A binder for this site on TrmB, a transcriptional regulator from Halobacteriales, has to cover a chemically mixed surface. Aliphatic side chains from a helix and several strands lie beside a loop rich in proline and aspartate, so burying nonpolar groups also means accommodating charges and backbone polar atoms. All structures and outcomes described here come from a structural model, and remain plausible but untested predictions.

The target sequence is: MAHRRAARPRTARTRTGPAATPGPNRARTTVGRRETMTDDGEAEAVEALQRLGLSKYEAGVFVALERLGTGTARDVDRMTDVPRSQVYGAAENLEERGLVEVQQSNPIQYRAVPLEEARETLAERFEREQDRAFDYLERARDGADHKDEHQEGVWTVHGRDNVSSRIRQIVADAEQSVLYAGGTELLDEEVAATLRERADEIGVWVCSATVDDPELVEAFADSAVTLAPFPDDPTADGAGRLLAVDGHTVLLSVLGGEELPGIRTETAIWSADTGIATVLLELLRSHVVDDIEAEL

The starting design, a 76-residue minibinder, is: MEINLDLTAEELIELLLEKAEELKENDENVDIEELLEFAKELIDKGASIWAALTAVFYAIRRLFKEIIEEERERER

Folding the sequences together gives this model.
């Protein structure tokens, strides 16, 4: 809670207590204990459950029952914006999903399953639906011609995590050489691990204006990755990362504005078009050390 | 073309976009490789490599945006 505002992409929780706008009461009080949970946090939970496959009504009823422990449809109606006429159907759907249990009593009582059980149930359903979809997609792909990934086109990737994921995929498929350059703050552990792993089989260069940066040295100290100099700090020019693989695949990114303090957006283009890669490598040739130039 | 040794990424973006328009006026299609050759000339004359890479990024994205808009116009 003390770090709430930095921990989430969304910004928010809080504080209410009132603190808020210059609210005078930031300290906890007996009444404040009940008010430390915010409406923003509940709305975020409901929205997340909807993205996991629950309807809005189902998510609302589930959250209400978890807060109550056990309750009747009337108890749920008092706690939520779900119309009473919809509570019975939502609870029935939640029971079918394994998220709610029903006590056969008069009146009927509902209970959300324990949170750890609910988490496991949702994860298992997601995995089953994923398997169902991908079992079909794999069969469909086996029965059709697949376009050559080395042909035309420039592809765009938005988002820092997505750019990192694309980098890992391109590096995992590398056969001869990898050159990675960019600010160390963009180098996450998953990309670093992929680079270390590939360096056991192929030439991998990580290029930086500050090759003696302790974080960079530590990240690659026990690996076959070669650290090499590269001119200039990319941050001042709004540049992100550069990746060149096998002389025919390149990725280039830029940093945009901040969505959160200290976190700039990243957008990349990448291409396996040999013509584009050749020209981009020509741009780099006079600015890399001779060992890397020969591999490019 | 005359350039200064210390162009910023923003200035390089403008030069690359102006070059792209010049190439388009002489040919209906702009070849990305010709645009990149121009960027290489700027680097060879002393432009910062990261500034030039940033400019290339935006020039390529602008060309893609124009291609998409032209396709949408033809499909009306």
């Amino acid at each position: 809670m003390a770090h709430r505002r930095a921990a989430r992409p969304r910004t928010a929780r809080t504080r209410t207590g009132p603190a808020a706008t210059p609210g005078p009461n930031r300290a906890r009080t007996t009444v404040g204990r009940r008010e430390t949970m915010t409406d923003d946090g509940e709305a975020e939970a409901v929205e997340a459950l909807q993205r996991l496959g629950l309807s809005k009504y189902e998510a609302g009823v589930f959250v209400a029952l978890e807060r109550l422990g056990t309750g009747t449809a009337r108890d749920v109606d008092r706690m939520t914006d779900v119309p009473r006429s919809q509570v019975y159907g939502a609870a029935e759907n939640l029971e079918e999903r394994g998220l709610v249990e029903v006590q056969q009593s008069n009146p009927i009582q509902y209970r959300a399953v324990p949170l750890e059980e609910a988490r496991e149930t949702l994860a298992e359903r997601f995995e089953r639906e994923q398997d169902r979809a991908f079992d079909y997609l794999e069969r469909a792909r086996d029965g059709a011609d697949h376009k050559d990934e080395h042909q035309e086109g420039v592809w765009t990737v938005h988002g820092r995590d997505n750019v990192s994921s694309r980098i890992r995929q391109i590096v995992a498929d590398a056969e001869q050489s990898v050159l990675y350059a960019g600010g160390t703050e963009l180098l996450d552990e998953e990309v670093a691990a992929t680079l270390r792993e590939r360096a056991d089989e192929i030439g991998v260069w990580v290029c930086s204006a500050t090759v003696d940066d302790p974080e960079l040295v530590e990240a690659f100290a026990d690996s076959a990755v070669t650290l090499a100099p590269f001119p200039d700090d990319p941050t001042a020019d709004g540049a992100g990362r550069l990746l060149a693989v096998d002389g025919h695949t390149v990725l280039l990114s830029v940093l945009g504005g901040e969505e959160l303090p200290g976190i700039r957006t990243e957008t990349a283009i990448w291409s396996a078009d040999t013509g584009i890669a050749t020209v981009l490598l020509e741009l780099l040739r006079s600015h890399v050390v001779d060992d890397i130039e020969a591999e490019l | 073309m005359e350039i200064n040794l210390d162009l910023t990424a923003e200035e390089l973006i403008e030069l690359l976009l102006e070059k792209a328009e010049e190439l388009k006026e002489n040919d209906e299609n702009v070849d990305i490789e010709e645009l990149l050759e121009f960027a290489k000339e700027l680097i060879d004359k002393g432009a910062s490599i990261w500034a030039a890479l940033t400019a290339v990024f935006y020039a390529i994205r602008r060309l893609f945006k124009e291609i998409i808009e032209e396709e949408r116009e033809r499909e009306r």

Helix 2 of the binder lies along the target helix spanning G275 to H287. Helix 3 sets W50 among target A181, F230, P234, A239 and L242, and presents L53, F57 and Y58 to the strands. Substitutions always refer to the binder, and each variant is built on and compared with the best design so far.

If L36N+L53I+Y58M is engineered into this binder, the target is predicted to find it a far looser partner. In the starting design, L36 rests on target I276 and V279, L53 on L252, and Y58 on V254. The variant cannot be placed reliably. A polar amide facing aliphatic groups and a beta-branched residue in helix 3 are both plausible liabilities, but their effects cannot be separated.

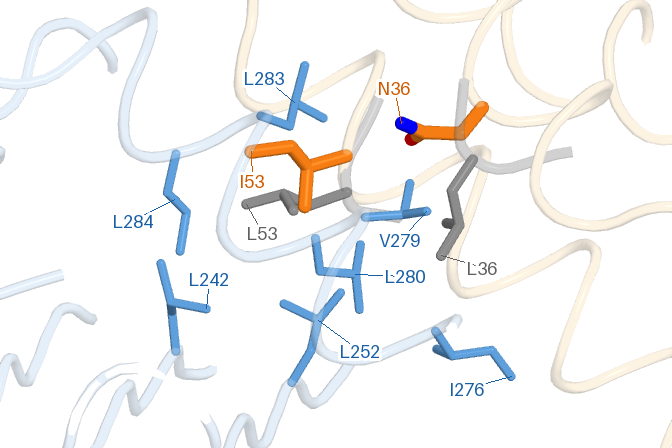
L53I and L36N near target L252, I276 and V279, with old side chains gray, new ones orange and target residues blue. In every panel, a dashed line is a polar contact in that particular model; a bond that most other predictions lack is treated as absent in the text.

For K40E+A51I+F64L, the model expects binding to fall. E40 forms a hydrogen bond to target S286 but gives up the packing of K40 against E282 and L283, and its charge may sit poorly near E282. I51 loses the alanine's contact with target D237, while L64 still meets V154. Hydrogen bonds appear to target D232 as others to the P231 and D237 backbones disappear.

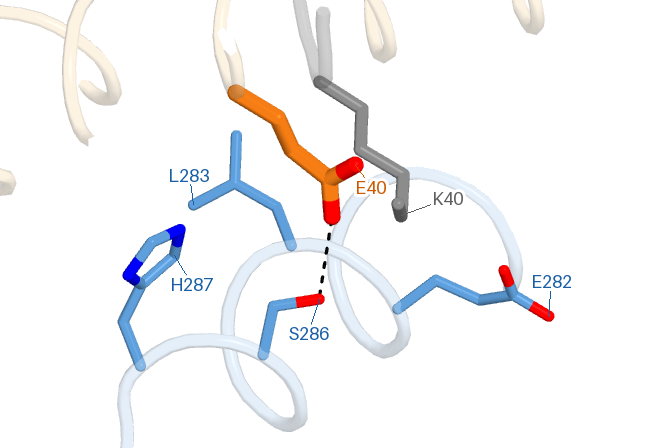
K40E beside target E282, L283, S286 and H287.

Engagement of the target by the E37M+A39G+I43W variant is predicted to wane. M37, like the glutamate, only grazes target V279, and G39 loses a marginal contact with L283. W43 keeps L283 but not H287, so the larger ring covers less of the target helix. Glycine may also destabilize helix 2.

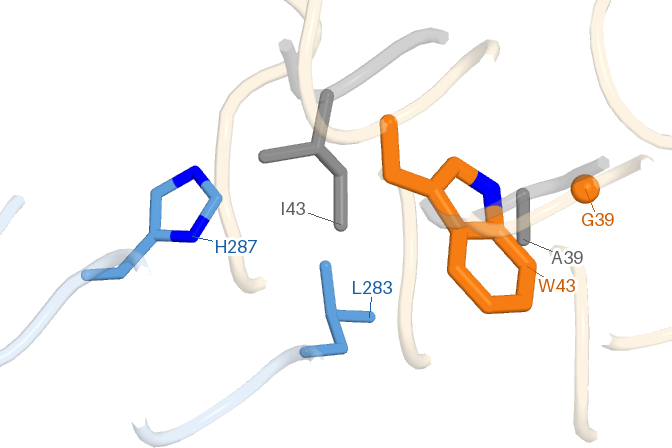
I43W and A39G with target L283 and H287.

What E33Y+I43A+A51G does to predicted binding is leave it about as it is. Y33 retains target G275 and V279, reaches I276 and hydrogen bonds to D273. A43 and G51 merely brush target H287 and D237, respectively, while binder I49 picks up L283. Gains and losses may cancel, and the starting design stays in place.

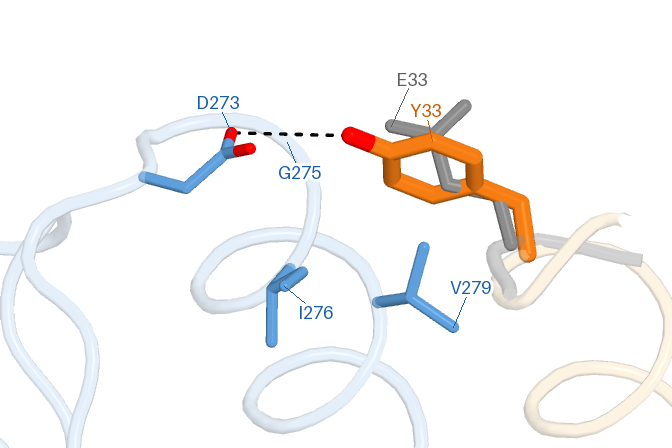
E33Y among target D273, G275, I276 and V279.

With E33M+L36F+I49G built in, the binder is expected to be a much looser partner, and no dependable complex emerges. E33 and L36 originally share target V279, where a rigid phenyl ring could crowd the helices. Glycine removes the side chain with which I49 touches target P231, L284 and H287. Any of the three substitutions could be responsible.

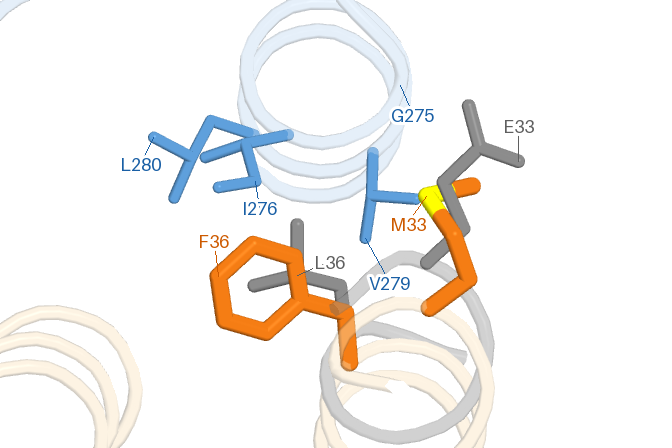
L36F and E33M facing target G275, I276, V279 and L280.

For F57L, the model expects binding to fall sharply. F57, on helix 3, spans target L252, V254, T267, A268 and I269, and this substitution alone leaves the binding mode uncertain. Leucine is also hydrophobic, which suggests that the strands need the flat shape of a ring more than nonpolar character as such.

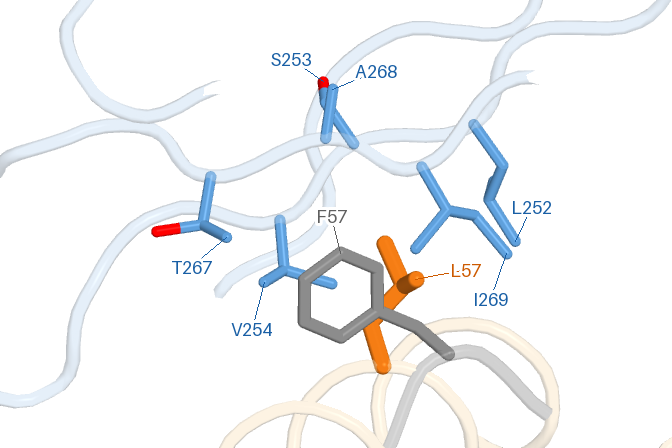
F57L over target L252, S253, V254, T267, A268 and I269.

Modelled engagement by the L36A+K40Q+F57L variant wanes greatly, again without a reliable placement. Both helix 2 side chains, which lay against the target helix, become shorter. F57L is sufficient for such a loss, however, so little can be inferred about L36A or K40Q.

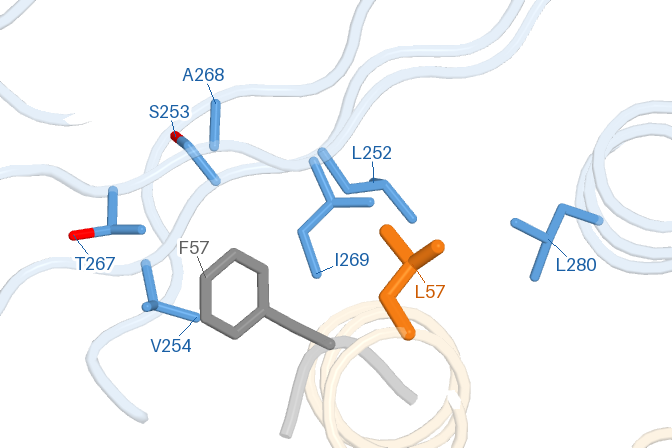
F57L with target L252, V254, I269 and L280.

What K40Y+V56L+F57H does to predicted binding is strengthen it. Y40 keeps target E282 and L283, extends to S286 and H287, and hydrogen bonds to S286. H57 preserves the phenylalanine's contacts, adds target S253 and hydrogen bonds to the L252 backbone, as suits a flat ring bearing polar nitrogens. Position 56 makes no lasting contact with either side chain. Elsewhere, binder D44 bonds to target H287, and binder S48 and I49 to D232, while backbone bonds to P231 and D237 lapse. All three substitutions are carried forward, with none individually creditable.

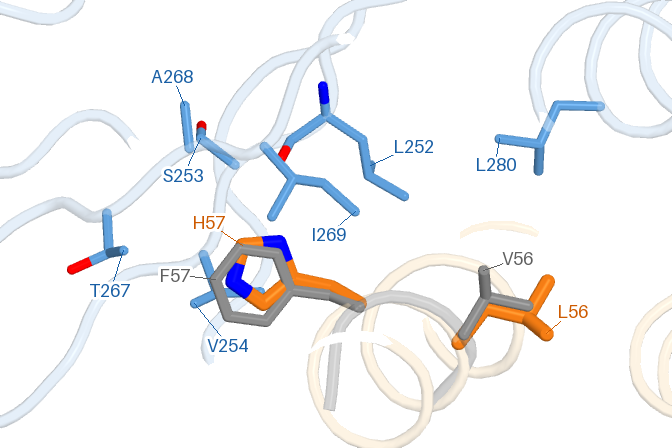
F57H and V56L near target L252, S253, V254, I269 and L280.

If E33K is introduced, the target should find the binder an essentially unchanged partner, according to the model. E33 touches target V279 and K33 has no persistent contact, so both that contact and the charge here appear unimportant. The substitution is not retained.

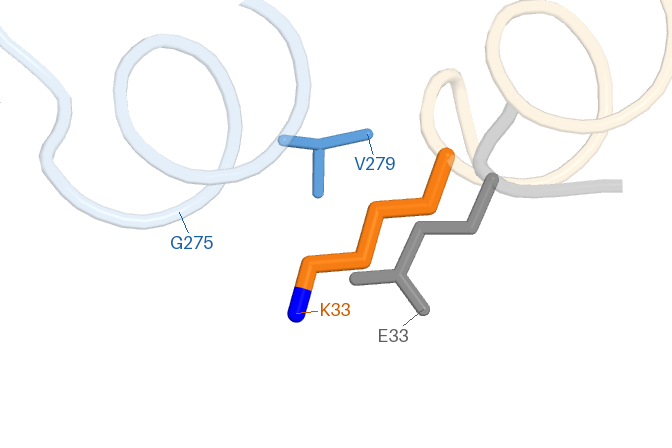
E33K near target G275 and V279.

For E33Y+A51Y+Y58I, the model expects a steep fall in binding and finds no convincing arrangement. Beforehand, E33 meets target V279, A51 has no stable contact, and Y58 lies on V254. Since E33Y was tolerated in an earlier combination, suspicion falls more on the bulk added at 51 or the ring lost at 58.

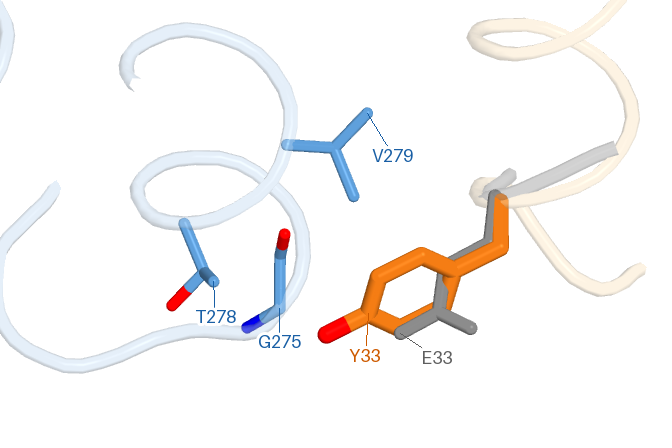
E33Y beside target G275, T278 and V279, with the variant superposed on the earlier design's pose.

Engagement by the L36A variant is predicted to intensify. Alanine gives up target L280 but holds I276 and V279, while binder E37 now packs against V279 and Y58 hydrogen bonds to the target L255 backbone. The smaller side chain may let the binder settle more snugly. L36A joins the best design so far.

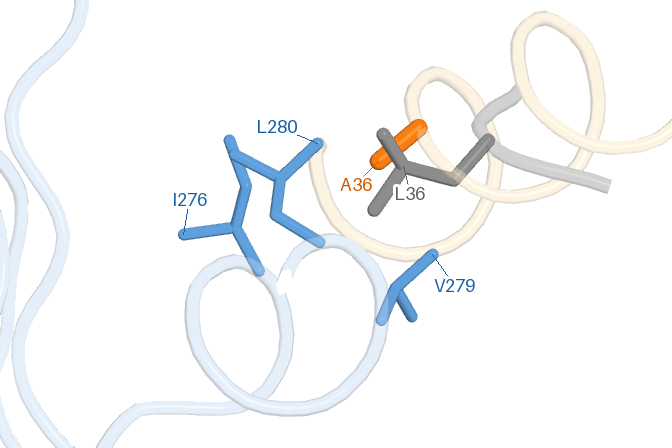
L36A opposite target I276, V279 and L280.

What I43S+I49R+R61L does to computed binding is weaken it severely, leaving the complex undefined. The original side chains contact separate parts of the target: I43 meets L283 and H287, I49 meets F230 and P231, and R61 meets T267 and I269. Exchanging the isoleucines for a small hydroxyl and a long cation probably sacrifices nonpolar packing, though R61L could contribute.

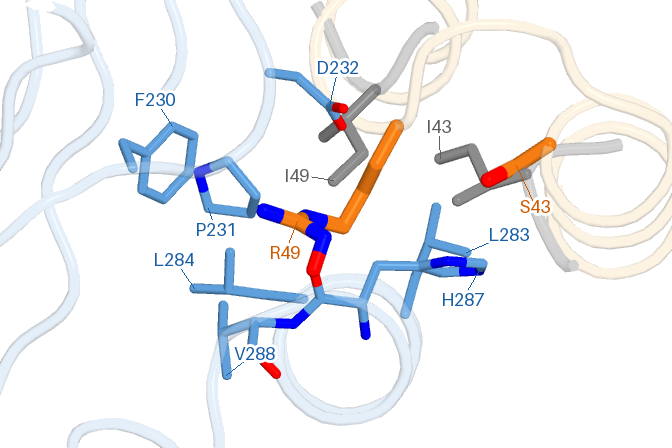
I49R and I43S near target F230, P231, D232, L283 and H287.

If I32E+A51E+L53Q is engineered in, the target is predicted to find a far looser partner. E32 keeps target I276 but loses V154, and E51 brings a like charge close to D237. Q53 stays on target L252 and bonds to the S253 backbone, while binder S48 loses its bond to D232. Repulsion and polar groups on nonpolar surface probably outweigh the new hydrogen bond.

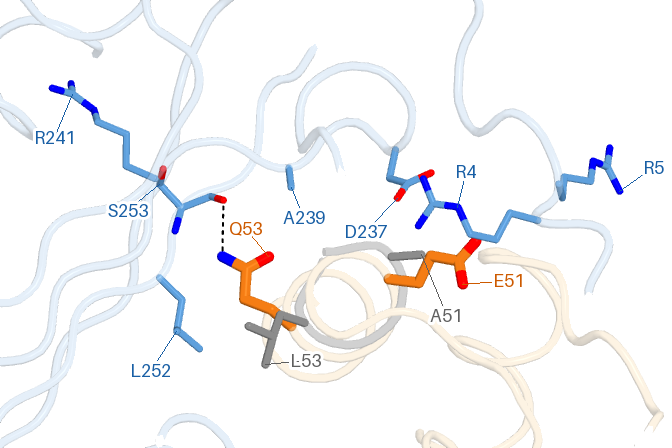
L53Q and A51E with target D237, A239, R241, L252 and S253.

For E25R+I32L+R61M, the model expects binding to rise. Position 25, on helix 1, remains away from the interface, and L32 keeps the isoleucine's contacts with target V154 and I276. M61 holds target T267 and trades I269 for T156, possibly because an uncharged, flexible chain suits these threonines. Binder F64 also reaches T156, and H57 bonds to the T267 backbone while leaving A268. The substitutions are kept together, their separate contributions unknown.

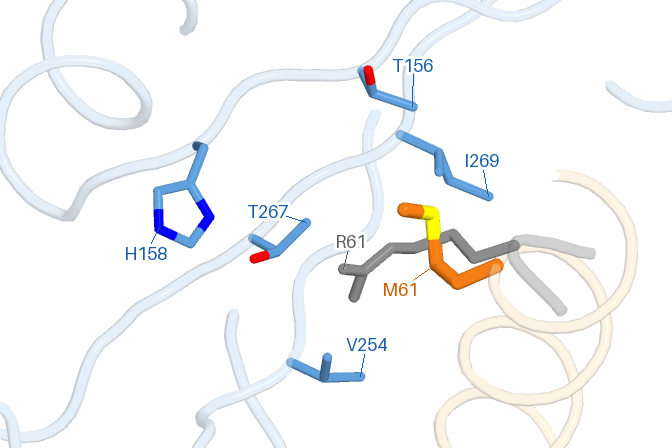
R61M among target T156, H158, V254, T267 and I269.

Predicted engagement by the E73R variant persists much as before. Neither side chain, near the end of helix 3, makes steady contact with the target, which fits this indifference to charge. E73 is kept.

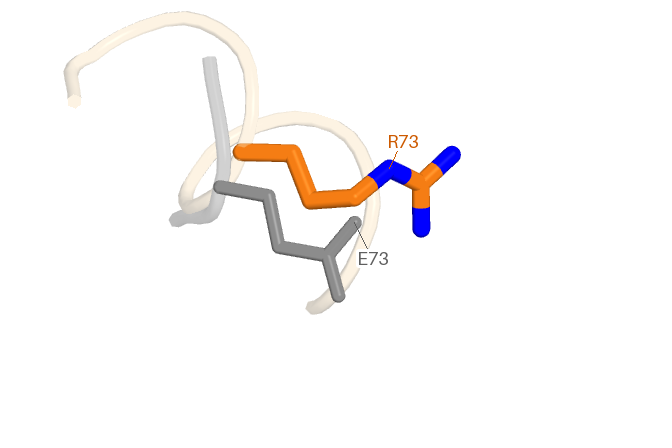
E73R, with no target residue close enough to be drawn.

The best design overall carries E25R+I32L+L36A+K40Y+V56L+F57H+R61M. It is predicted to bind far better than the starting design, with a confidently modelled interface.

Its sequence is: MEINLDLTAEELIELLLEKAEELKRNDENVDLEELAEFAYELIDKGASIWAALTALHYAIMRLFKEIIEEERERER

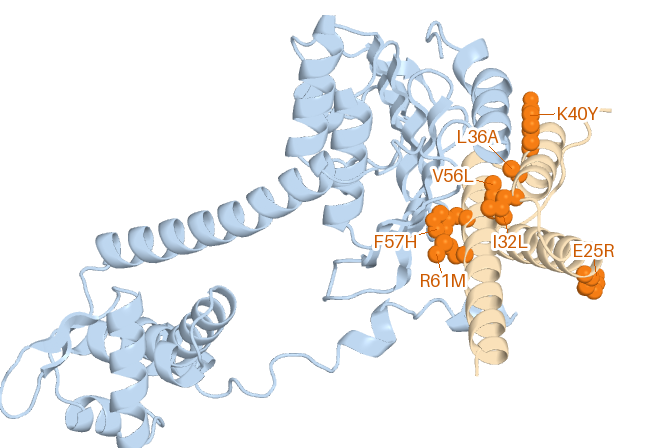
The final complex, with the target pale blue, the binder pale orange and side chains that differ from the start as orange spheres.

Against the target's strands, the predictions favor a flat ring at binder position 57, with histidine also able to bond to the backbone. Around it, the best design has leucine at 53, tyrosine at 58, methionine at 61 and phenylalanine at 64. Binder W50, never varied, makes extensive contacts around target F230, P234 and L242, while nonpolar I49 covers F230 and P231 and S48 bonds to D232. Along the target helix, the predictions favor an aliphatic residue at binder position 32, alanine over leucine at 36, and tyrosine at 40, which finally lies on target V279, E282 and L283, with binder I43 and D44 meeting H287. Positions 33 and 73 tolerate charge reversal. The clearest thing to avoid is leucine at 57. Less certainly, because they appear only in combinations, the predictions disfavor bulk or negative charge at 51 near target D237, loss of the ring at 58, and polar replacements at 32, 49 and 53.